The target is a bacterial ASCH domain-containing protein: MQILHLTVKKKWFDMISSGEKTEEYREMKPYWRRRLDDLGTEYDAVKFRNGYRHDAPTVTVKLEGVFVGVGRKEWGAPNERVYILRLGEIYGASNKQAH

The starting nanobody, numbered sequentially along its chain, is: QVQLQESGGGLVQPGGSLRLSCAASGLTYIVEAMSWYRQAPGKERELVATTAVADDYTQYADSVKGRFTISRDNAKNTVSLQMNSLKPEDTAVYYCNLLGYRGFDTINYWGQGTQVTVSS

A model of the two together, with the target as the first chain:
Amino acid sequence: MQILHLTVKKKWFDMISSGEKTEEYREMKPYWRRRLDDLGTEYDAVKFRNGYRHDAPTVTVKLEGVFVGVGRKEWGAPNERVYILRLGEIYGASNKQAH
Amino acid sequence: QVQLQESGGGLVQPGGSLRLSCAASGLTYIVEAMSWYRQAPGKERELVATTAVADDYTQYADSVKGRFTISRDNAKNTVSLQMNSLKPEDTAVYYCNLLGYRGFDTINYWGQGTQVTVSS
């Protein structure tokens, strides 16, 4: 299983974890063009991280595919063409707290 | 093996400045972000500032906004924290943190810490 790691804001993390938000977006900049080379066909799942804290919660979600298009504004998509990561089944969540 | 070396701590008067530095060596995985944390006696370790690798994102604790600036030098794998207008409540051990990934796992590395003391 190949995992794409993404960090998102709490709002989007909560919506992804609940199953309400089924897409995530990334700008088509050089960094993401490299990470999503061949439209991310090497990845099986996305591990979302709720912020940058060392002990941030995570949720792992099936990656159904990566597409290019205009996303949903209500889910944080900019008004331009982006990579759209289409999300499927929620595999699990980590609530790891480091001491 | 990954090692983080902090420097730049010390004793300073209120209103003064310090610049912390953290150099990372031995990296063999994807770095997501580098951060500074601090821990005062009897308190939990708190996040002070973060710089993310992918998009130049920075984040600051409310208590340090406008006074502290995080920056990084990717060529040297170094992160710095410029601390201005220091207050006694900034007194703490400051820890460098490196957040990275290897396969499915999330990896955190910590430095040994550097003491910052702000007192008149």

All structures and binding changes described here are computed predictions, not measurements.

Summary for N97->S/L99->M/D105->R: a large predicted setback. In the parent sequence, the best design so far, CDR3 residue L99 rests against target R49, while N97 and D105 only graze target H54 and H5, respectively. The variant has no reliable modelled pose, and no single mutation can be blamed.

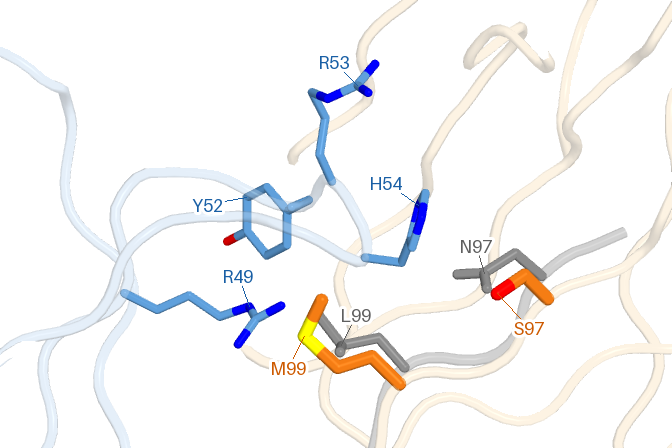
L99->M/N97->S near target R49, Y52, R53 and H54, with old side chains gray, new ones orange and target residues blue. These views use one predicted model apiece and draw its polar contacts as dashes; a bond that most other predictions lack is treated as absent in the text.

Looking at L99->W/G103->T/T106->L, the predicted binding verdict is strongly unfavorable. W99 keeps the contact with target R49 and adds target Y52, and L106 meets target H5. However, the pose shifts, and binder positions 103 and 104 lose their backbone hydrogen bonds to target H5 and K47. The added bulk may displace CDR3 from these target strands.

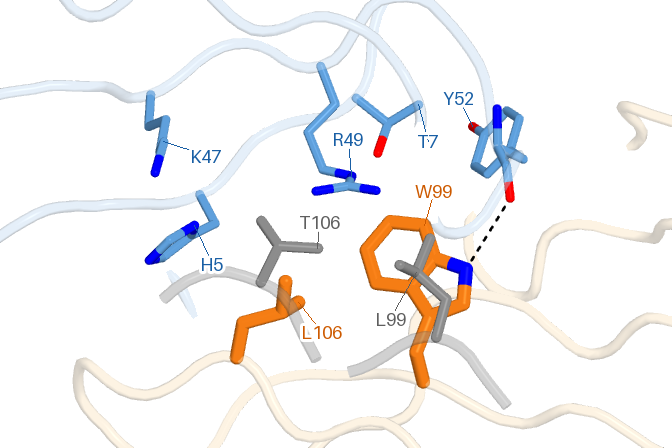
L99->W/T106->L near target H5, K47, R49 and Y52.

Here E32->L/A52->Y/L99->E sharply lowers predicted binding. In the parent, E32 hydrogen-bonds to target T7 and joins binder A52 against target Y52. The mutations remove that hydrogen-bonding group, enlarge the alanine and replace the leucine against target R49 with an acid. No dependable pose remains to separate their effects.

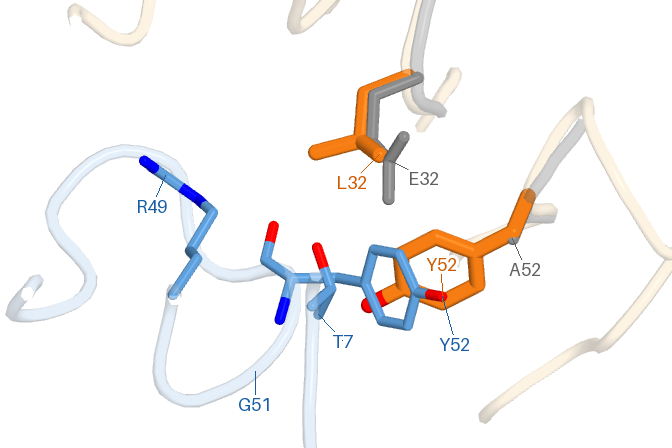
E32->L/A52->Y laid onto the parent pose, near target T7, R49 and Y52.

Engineered into the parent sequence, T50->E/F104->Y/D105->Q is predicted to loosen binding greatly. Parent T50 touches target Y52, F104 lies against target I3, and D105 brushes target H5. The variant cannot be placed with confidence, although burying a charge beside the target tyrosine is one plausible cost.

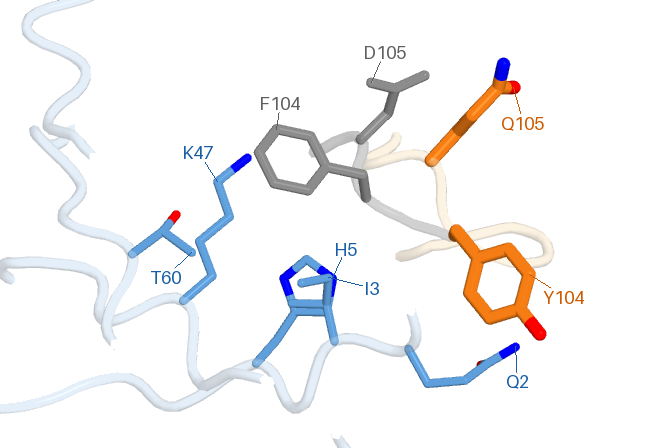
F104->Y/D105->Q laid onto the parent pose, near target I3, H5 and K47.

It seems that A52->W, when placed in the parent sequence, is highly unfavorable to predicted binding. This CDR2 alanine sits against target Y52, and tryptophan alone is enough to leave the pose uncertain. The site probably has no room for a large ring.

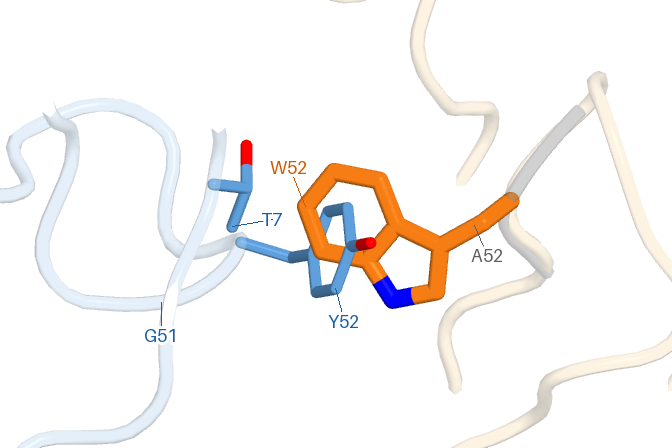
A52->W laid onto the parent pose, near target T7, G51 and Y52.

T50->S is likely a major setback for modelled binding. Serine keeps the hydroxyl but lacks threonine's methyl group, and this CDR2 residue's contact with target Y52 nearly vanishes. Binder F104 gains a contact with target M1 that does not compensate, suggesting that the methyl supplies important packing.

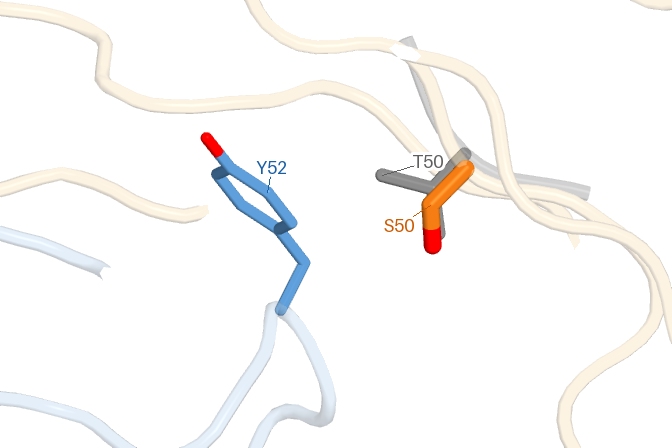
T50->S beside target Y52.

Summary for A52->W/A54->G/Y101->W: a severe predicted setback. The parent residues contact target Y52, Y31 and H5, respectively, and the variant has no trustworthy pose. Because A52->W is so damaging alone, the result says little about the other two mutations.

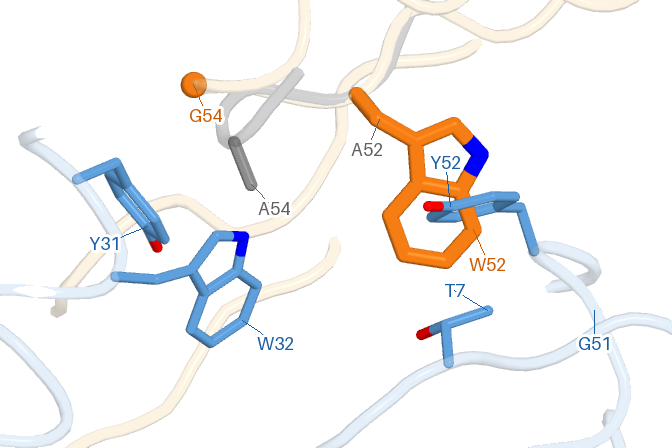
A52->W/A54->G laid onto the parent pose, near target Y31, W32 and Y52.

Looking at A54->V, the computed binding verdict is unfavorable. Both alanine and valine at this CDR2 position lean on Y31 in a target helix, so the contacts do not explain the loss.

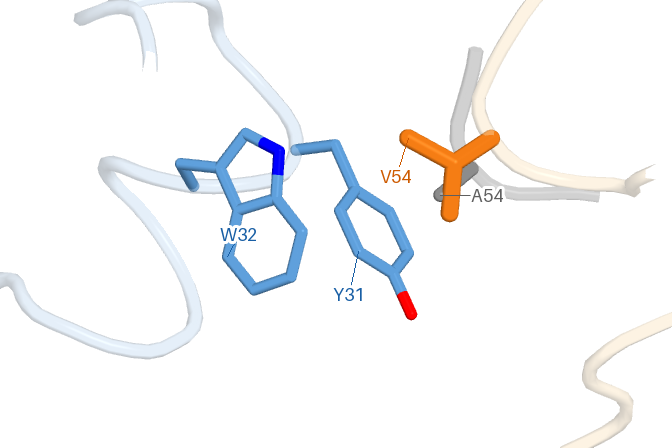
A54->V near target Y31 and W32.

Here T58->I/G100->V/T106->D raises predicted binding, and the variant becomes the parent sequence. Whereas T106 scarcely reaches target K47 and R49, D106 forms salt bridges with both. Binder V53 also gains a contact with target Y31, while E32 loses target T7 and Y52. Binder positions 58 and 100 make no stable target contact before or after. Charge pairing is therefore the most evident explanation, although this variant does not isolate it.

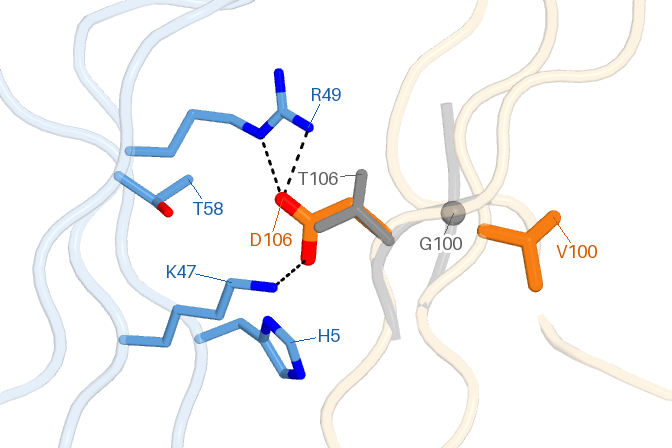
T106->D/G100->V near target H5, K47, R49 and T58.

Engineered into the new parent sequence, the F104->V mutation loosens modelled binding. The phenylalanine ring spans target I3, K47 and T60, whereas valine retains only the packing against target I3 and the backbone hydrogen bond to target K47. Binder E32 recovers its earlier contacts, but V53 leaves target Y31 and D55 loses a hydrogen bond to target W32. Valine appears too small to cover this patch of strands.

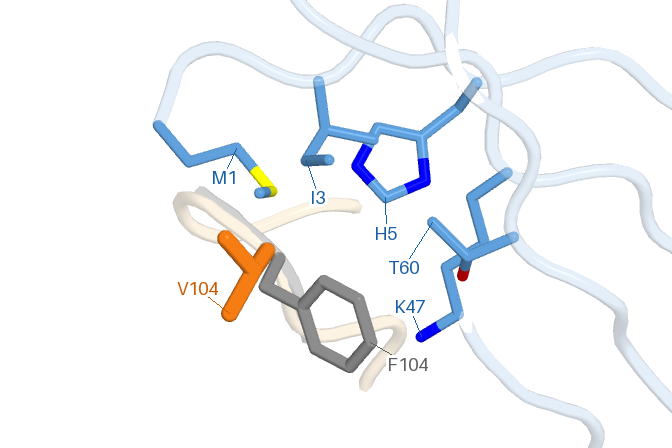
F104->V near target I3, K47 and T60.

It seems that V53->M is inconsequential for predicted binding, and it is not carried forward. Methionine rests on target Y31 as valine does, and an added contact between binder Y101 and target R49 brings no clear benefit.

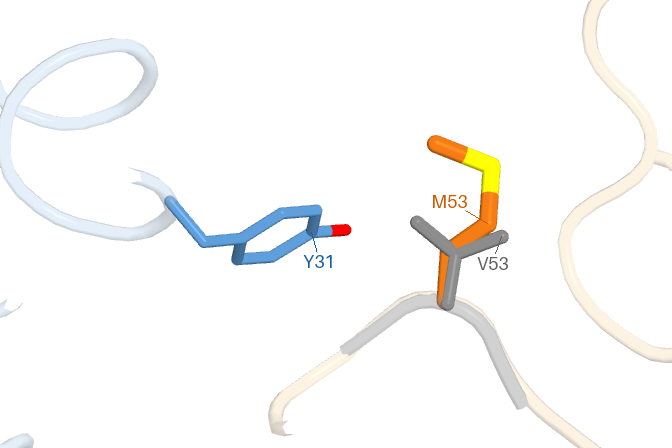
V53->M beside target Y31.

D55->Y/G103->I/F104->R is likely a large setback for computed binding. It replaces the hydrogen-bond partner of target W32, the glycine whose backbone bonds to target H5, and the ring covering target I3, K47 and T60. Arginine might be repelled by target K47, but without a reliable pose the cause remains open.

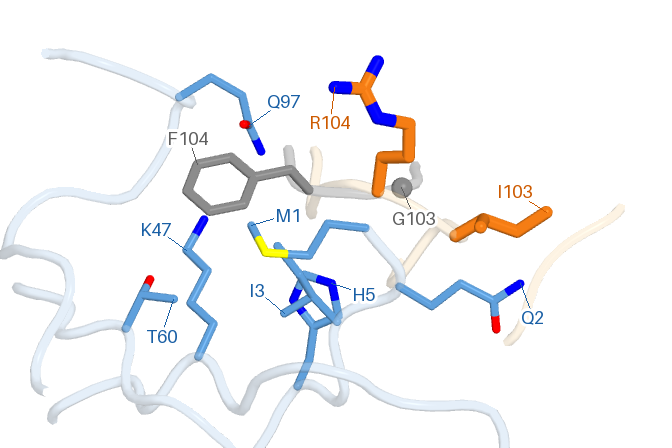
F104->R/G103->I near target I3, H5, K47 and T60.

Summary for D106->E: a predicted setback. Glutamate keeps the salt bridge to target R49 and touches target H5, but loses the bridge to target K47. The pose shifts, bringing binder I30 against target Y31, R34 and R35. Binder D55 and G103 lose their hydrogen bonds, and F104 leaves target I3. Since the charge is unchanged, aspartate's shorter reach appears to matter.

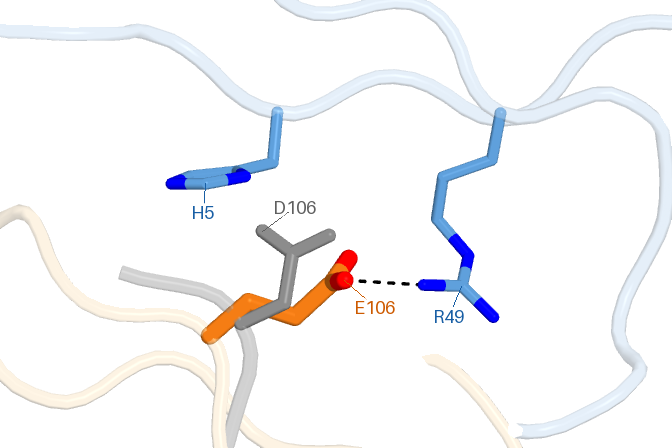
D106->E near target H5 and R49, with the parent laid onto the new pose.

Looking at V53->L, the predicted binding verdict is favorable, and the mutation joins the parent sequence. Leucine contacts target Y31, as valine and methionine do, so the contacts alone do not account for the gain. Its branched tip may fit the aromatic ring better than either the shorter valine or the more flexible methionine.

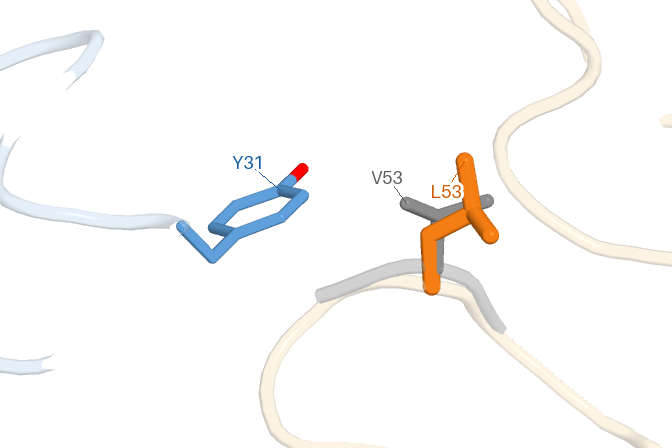
V53->L beside target Y31.

Here I30->S/L53->V/D106->T greatly lowers expected binding. Binder position 30 has no stable target contact in either form, and V53 still meets target Y31, but T106 forfeits the salt bridges to target K47 and R49. Losing those bridges probably compounds the cost of giving up leucine.

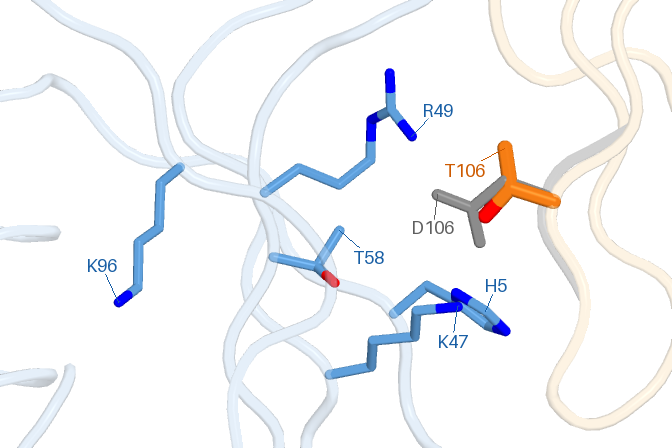
D106->T near target H5, K47 and R49.

Engineered into the parent sequence, Y101->S/F104->D/D106->L is predicted to loosen binding severely. S101 still touches target H5, and D104 gains a salt bridge to target K47 while losing target T60. L106 lies against target H5, K47 and R49 but cannot pair with their charges, and binder E32 loses a hydrogen bond to target Y31. In this combination, an acid at position 104 apparently cannot make up for losing D106 and two aromatic rings.

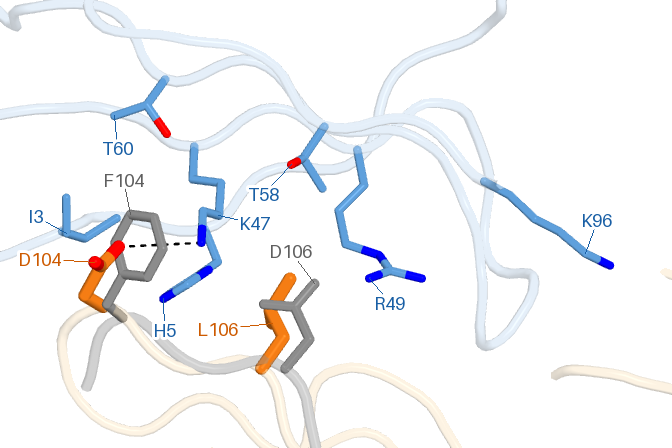
F104->D/D106->L near target I3, H5, K47, R49 and T60.

It seems that A33->L, when placed in the parent sequence, is very unfavorable to modelled binding. This CDR1 residue still contacts target Y52, but binder L99 and F104 lose their packing against target R49 and K47, respectively. The larger side chain may act as a wedge that disturbs the seating of CDR3.

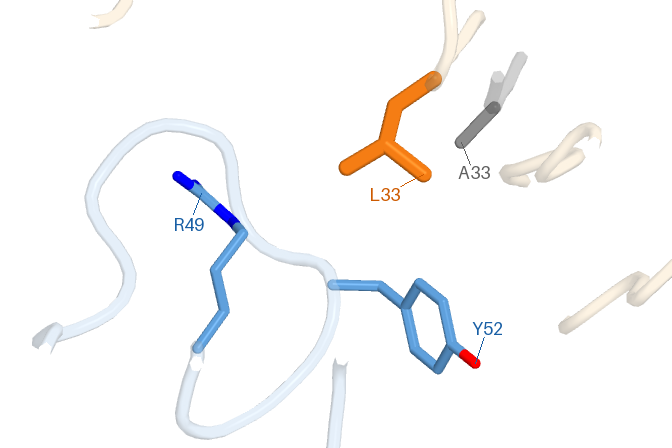
A33->L near target R49 and Y52.

The best design overall carries V53->L/T58->I/G100->V/T106->D, has a confidently modelled interface and is predicted to bind far better than the starting nanobody: QVQLQESGGGLVQPGGSLRLSCAASGLTYIVEAMSWYRQAPGKERELVATTALADDYIQYADSVKGRFTISRDNAKNTVSLQMNSLKPEDTAVYYCNLLVYRGFDDINYWGQGTQVTVSS

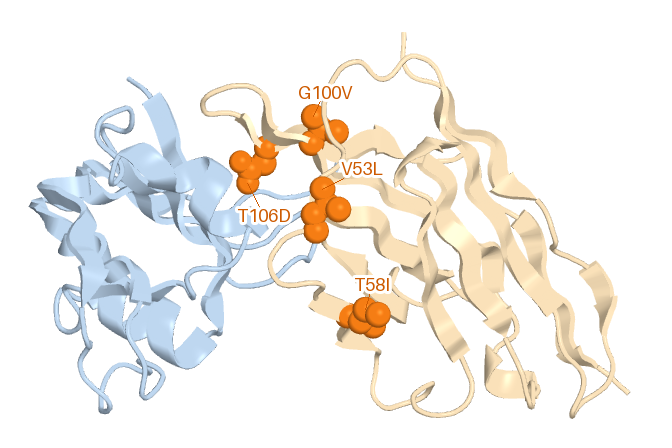
The final complex, with the target pale blue, the binder pale orange and side chains that differ from the start as orange spheres.

Against this target, the predictions favor a CDR3 that matches the target strands in both charge and shape. A short acid, D106, bridges target K47 and R49, and an aromatic F104 covers target I3, K47 and T60. The best design also keeps L99 against target R49, and Y101 and the G103 backbone against target H5.

Around target Y52, the predictions favor small residues at binder positions 33 and 52 and threonine at 50. Against target Y31, they prefer leucine at 53 and alanine at 54, with E32 and D55 hydrogen-bonding to target Y31 and W32, respectively. Binder Y57 contacts target Y52, and Y37, N108 and W110 surround target H54, but no variant tests these positions. The changes to avoid are added bulk at binder positions 33, 52 or 54, loss of the methyl at 50, a smaller side chain at 104, and a longer or uncharged residue at 106.